# Mutating a minibinder against the response regulator VraR

The target was the response regulator protein VraR from Comamonadaceae.

Target sequence, possibly a single domain: MQAVQTSSCPPLFTHQNDAPPSLSHSMWPGHMVGQREQPVRVFLVDDDSHIRRVIAQDLMGDSRTLLVGHACSLREARKSIQQHDFDVLMIDLNLGDGEGLDLLELVQGTHPHVQSIIVSVTERDEKVFQAFEKGAVGYLLKNSWFGDYAQAVLQVANGGASITPSLAKKILSLVSRSQTYVVPASSLTKEEKLSEREIEILKLIACGYSSPEISTHLKISTLTVSTHVKNMYRKLQAKTRAHAVKAASLRGLI

Starting minibinder: MTKEELLKIFDELFEKYKDPKKRKRIKDHQEHFLNLIDLFGGDELKEEFEEQLEEFLEEIEKS

Structure prediction before any mutation:
Amino acid sequence: MQAVQTSSCPPLFTHQNDAPPSLSHSMWPGHMVGQREQPVRVFLVDDDSHIRRVIAQDLMGDSRTLLVGHACSLREARKSIQQHDFDVLMIDLNLGDGEGLDLLELVQGTHPHVQSIIVSVTERDEKVFQAFEKGAVGYLLKNSWFGDYAQAVLQVANGGASITPSLAKKILSLVSRSQTYVVPASSLTKEEKLSEREIEILKLIACGYSSPEISTHLKISTLTVSTHVKNMYRKLQAKTRAHAVKAASLRGLI
Amino acid sequence: MTKEELLKIFDELFEKYKDPKKRKRIKDHQEHFLNLIDLFGGDELKEEFEEQLEEFLEEIEKS
């Protein structure tokens, strides 16, 4: 009796018939960030409890993501982010007690490894531009985002961007109009070049080292590290850690 | 399941597993389920989330 081979197919109609997007999970390579054993950790800030629940349900539905903290205000978020390790920040721009862009700036300075996604109803050009200038790598419009929030999180955790398509089209249009302003300063003076020490510190910053850790690693004082970082930011014309790393990467320095 | 019961489950996991990678994974999942209680129930993990907890408990045992 050798018919057992054909019945080795599992009975698909037991308890697994309801259609998770199994294809996307089965195609997820092992080198990608966001595995069951090491999921992407998300911190969520939005003053609307219904939006927080919607996003949490999307994250819960995907084993590659976890919600490790949430806050309903800027004040609460400032306190809570100091107590959590996380990989992705999701922020509403308009919080009841302040501007989400202020939290974005804070996190870029204190958590340089974190990737930030704006989740907002606002699509005004200056707000969108400010968010990306301040280091966001995603911008989702709450009312017109049709995608899965977990998918957006996984994209940015893996070095991508996640932007509502209509907004992405608008951004591309703005880049086309600004081609002449993208022309870099033709050359840097010797005072504006990063020293070998500054490049070394920048690479450690890009790897997520704190100033005390850099001080220990390079056997120099924390004051010396701060001086190099200040000079490096000035030379890169950067206001945040994320801007400095991105600017240096775009220039091929790291 | 209550928040108190959830914390007891995770306390037992921290006692059982000493590997730093497993402990980090356990801590991250503890935070996750506590946030679900906070967002959806206030006092209890809703039944629909208990299945995920059971899946996690099985996975951490096998890993």

Every structure and binding effect described here was predicted by computation rather than measured.

## The binder's second helix

The first mutation in the binder, Asp38Ser, was expected to lower affinity for the target. In the starting design, which served as the baseline, Asp38 on the second helix formed a hydrogen bond with the target's His70. The shorter serine hardly reached that histidine. The binder's Asn35 picked up a hydrogen bond to His70, but this apparently did not compensate.

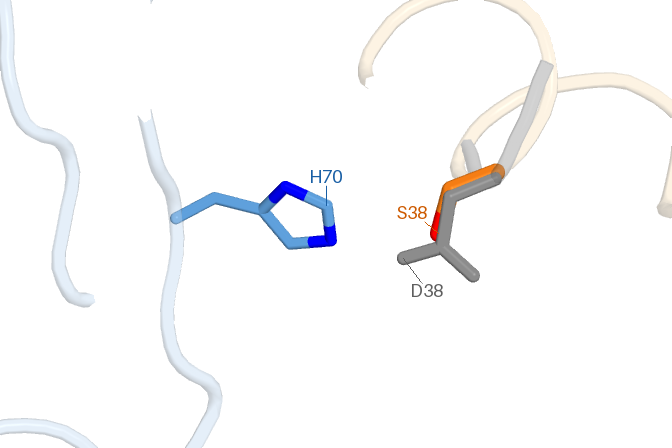
Asp38Ser beside the target's His70, with the old side chain in gray, the new one in orange and the target residue in blue. The close-ups each come from a single predicted structure, whose polar contacts are dashed; only those that persist from model to model count as bonds in the text.

For Leu39Arg, the predicted result was a large loss of binding relative to the baseline. Leu39 had rested against the target's Arg52 and His70, with a backbone hydrogen bond to Arg53. The variant could not be placed reliably on the target, plausibly because it brought a positive charge toward two arginines.

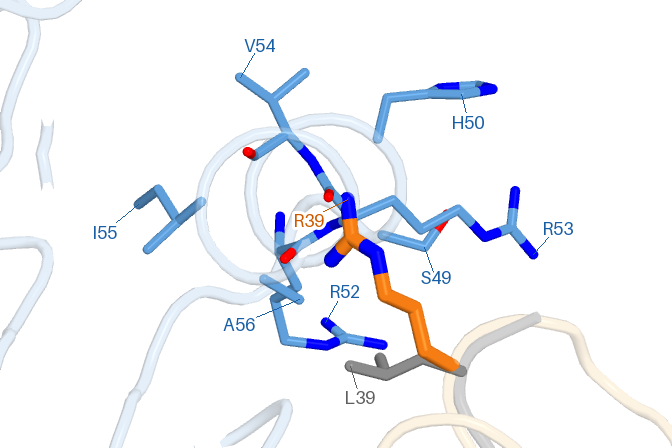
Leu39Arg laid onto the baseline's pose, with target residues including His50, Arg52, Arg53 and Ala56.

Set against the baseline, Asp28Glu was inferior in modelled binding. Asp28, earlier in the same helix, lay against the target's Arg41. Glutamate kept that contact and added a salt bridge, but the binder's His29 lost contact with the target's Pro39. Accommodating the longer side chain may have cost more in nearby packing than the charge pair returned.

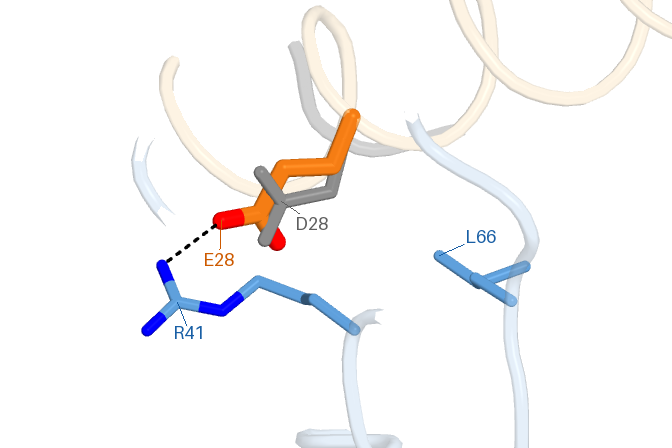
Asp28Glu with the target's Arg41 and Leu66.

Following Leu39Phe, the complex was predicted to be far less stable. The ring still touched the target's Arg52 and His70 and also reached Ala56 and Leu67. However, the backbone hydrogen bond to Arg53 disappeared, as did the bond from the binder's Asp38 to His70. The extra bulk probably pushed these partners out of alignment.

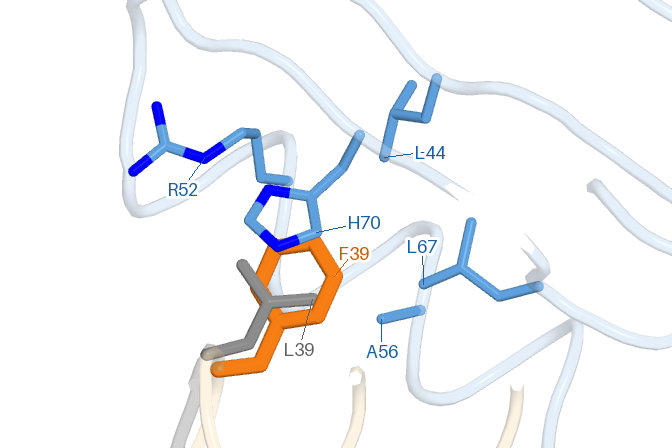
Leu39Phe among the target's Leu44, Arg52, Ala56, Leu67 and His70.

The next candidate carried Leu39Tyr, and computed binding dropped sharply. Leucine's contacts with the target's Arg52, Arg53 and His70 gave way to an uncertain binding arrangement. Together with the phenylalanine result, this suggested too little room for an aromatic ring. The starting design remained the baseline.

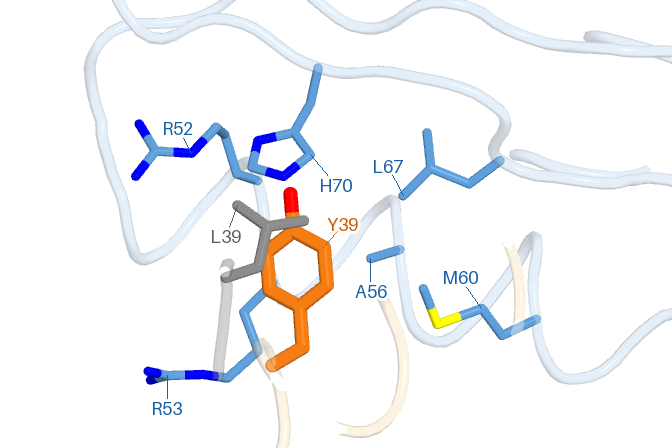
Leu39Tyr with the target's Arg52, Arg53, Ala56, Met60, Leu67 and His70.

## The loop after the second helix

Gly42Pro was expected to raise affinity, and it became part of the baseline. Neither glycine nor proline at this binder loop position touched the target consistently, so direct contacts did not explain the gain. Proline restricts the backbone far more than glycine does, and it may have steadied the connection between the second and third helices.

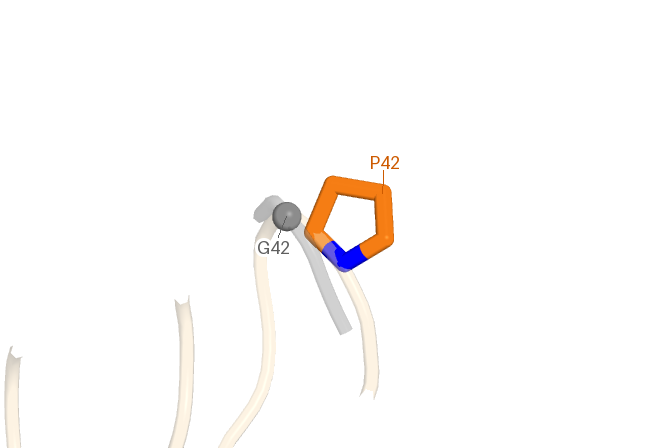
Gly42Pro in the binder, with no target residue near enough to be drawn.

## Facing the target's Leu66 to His70

When Glu31Tyr was examined, the prediction was parity with the new baseline. Glu31, on the binder's second helix, leaned on the target's Val68. Tyrosine did the same and extended to His84, but the added contact brought no evident benefit, and the mutation was not kept.

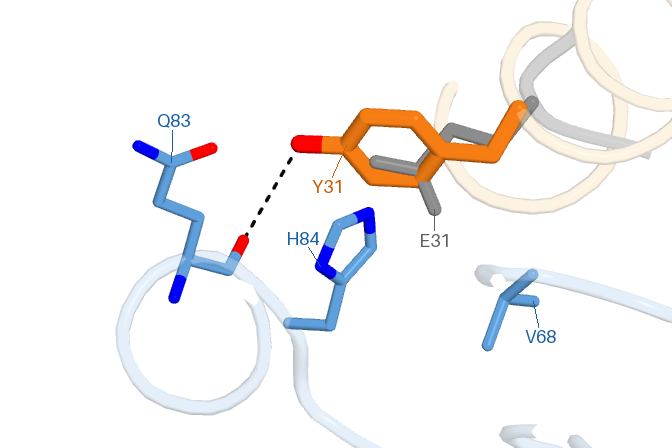
Glu31Tyr near the target's Val68, Gln83 and His84.

Compared with the baseline, Asn35Phe was far inferior in predicted binding. The binder's Asn35 had hydrogen-bonded to the backbone of the target's Leu67 and Val68 while nestling against Leu67 and His70. No trustworthy pose emerged with phenylalanine, whose side chain cannot make those bonds and was probably too large to sit so near the target's backbone.

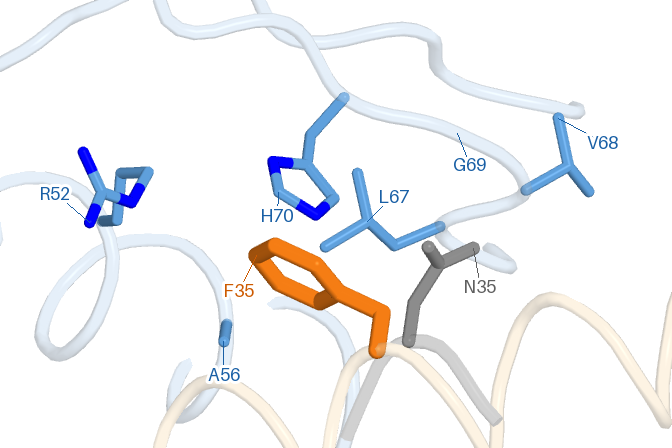
Asn35Phe with the target's Arg52, Ala56 and Leu67 through His70.

With His32Arg, the modelled complex was less stable. The binder's His32 had touched the target's Met60 and Leu66 and hydrogen-bonded to the backbone of Leu67. Arginine kept the Leu66 contact but bonded to the backbone of Met60 instead. Elsewhere, the binder's Asp38 and Gln52 lost their hydrogen bonds to the target, and its Phe40 left the target's Ala56, suggesting that the long side chain unsettled the wider interface.

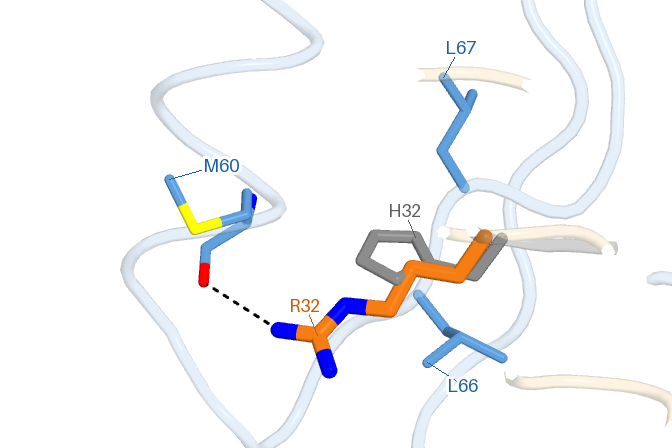
His32Arg beside the target's Met60, Leu66 and Leu67.

Leu39Lys was tried next, and predicted binding fell steeply. Leucine had fitted against the target's Arg52 and His70, whereas the lysine variant found no dependable placement. Lysine is slender and flexible, so the likelier problem was its positive charge beside the target's Arg52 and Arg53.

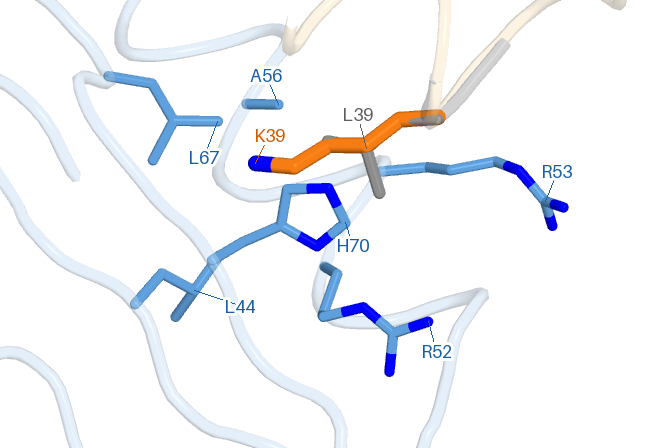
Leu39Lys laid onto the baseline's pose, with the target's Leu44, Arg52, Arg53, Ala56, Leu67 and His70.

Glu31Lys was expected to leave affinity about where it was, and it was not carried forward. Like tyrosine, lysine preserved the contact with the target's Val68 and added one with His84. Since even reversing the charge made little difference, binder position 31 appeared to be tolerant.

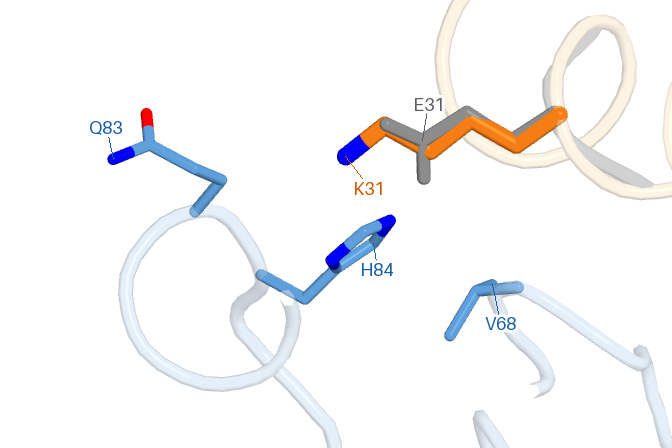
Glu31Lys near the target's Val68, Gln83 and His84.

Leu39Arg was examined again, now on the baseline containing Pro42, and the result was a large predicted loss. Once more, replacing the leucine that lay against the target's Arg52 and His70 left no reliable pose. The altered loop evidently did not offset the presumed charge repulsion.

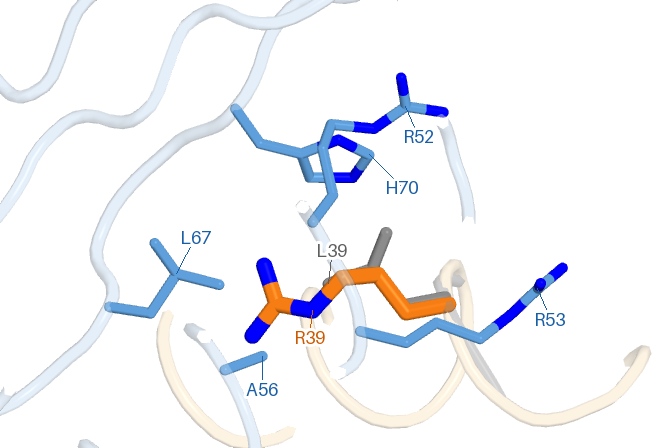
Leu39Arg laid onto the Pro42 baseline's pose, with the target's Arg52, Arg53, Ala56, Leu67 and His70.

## Around the target's Met60 and Val68

Set against the baseline, Gln52Lys was superior in computed binding, and it was kept alongside Gly42Pro. Gln52, on the binder's third helix, had formed a hydrogen bond with the backbone of the target's Met60. Lysine gave up that bond and lay against the methionine instead. Its long hydrocarbon stem may have suited this nonpolar residue better than glutamine's amide did.

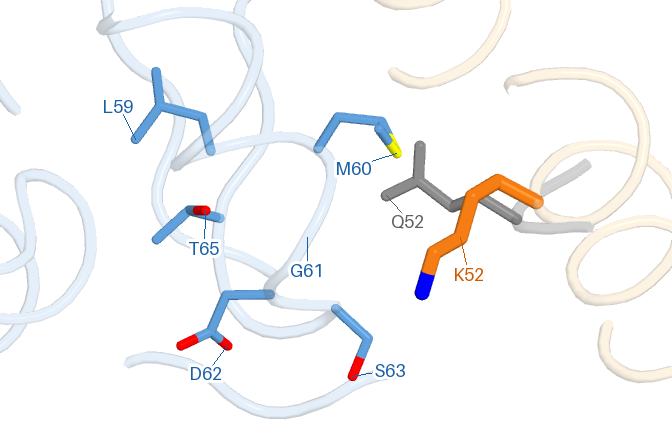
Gln52Lys with the target's Leu59 through Ser63 and Thr65.

Following Asn35Thr, the complex was predicted to be more stable, and this mutation also joined the baseline. Threonine lost asparagine's hydrogen bond to the backbone of the target's Leu67 but kept the one to Val68, and it touched Gly69 as well as Leu67 and His70. A compact side chain with both a hydroxyl and a methyl group plausibly fitted this tight spot well.

Salt bridges shifted too, and may have contributed. The binder's Asp28 and Glu55 paired with the target's Arg41 and Arg36, respectively, while the binder's Lys24 lost its pairing with the target's Asp85.

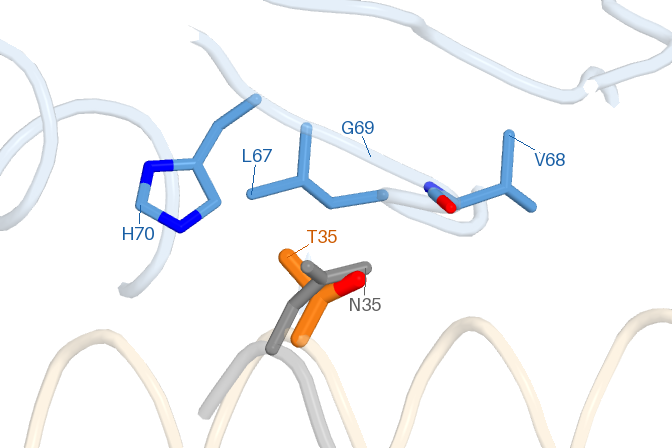
Asn35Thr against the target's Leu67, Val68, Gly69 and His70.

With Lys52Leu, modelled binding held roughly steady, so lysine stayed. In this baseline, Lys52 touched the target's Met60 and Gly61. Leucine touched only Met60, and the binder's Asp38 lost its hydrogen bond to the target's His70. The tie suggested that nonpolar contact with Met60 mattered more here than a positive charge.

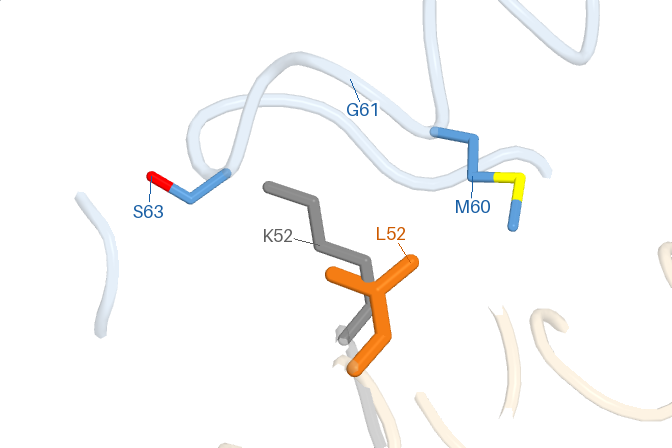
Lys52Leu beside the target's Met60, Gly61 and Ser63.

## The interface as a whole

The best design carried Gly42Pro + Gln52Lys + Asn35Thr. It was predicted to bind far better than the starting design, and its interface was modelled with confidence.

Its sequence: MTKEELLKIFDELFEKYKDPKKRKRIKDHQEHFLTLIDLFGPDELKEEFEEKLEEFLEEIEKS

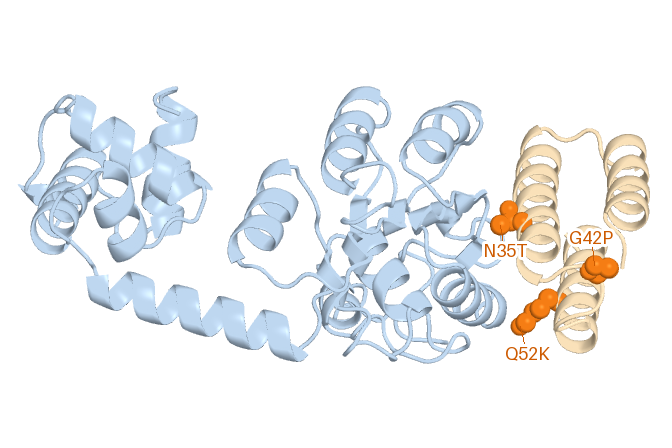
The whole complex, with the target in pale blue, the binder in pale orange and the Asn35Thr, Gly42Pro and Gln52Lys side chains as orange spheres.

The predictions favored a binder whose second helix fitted closely along the target's Leu66 to His70. At binder position 35, that meant a small side chain able to hydrogen-bond to the target's backbone, with threonine the best of those tried. Histidine was preferred to arginine at 32, and a medium-sized, nonpolar leucine beat every alternative tried at 39. Aspartate was favored over glutamate at 28, facing the target's Arg41, and over serine at 38, facing its His70.

Beyond that helix, the predictions favored proline at loop position 42 and a side chain at 52 with enough hydrocarbon to lie against the target's Met60. In the best design, the binder's Glu44 also paired with the target's Arg53, and its Glu55 and Glu59 with the target's Arg36, although none of these glutamates was varied. Position 31 accepted acidic, basic and aromatic residues alike. The choices to avoid most, given their large predicted losses, were a bulky ring at 35 and either an aromatic ring or a positive charge at 39.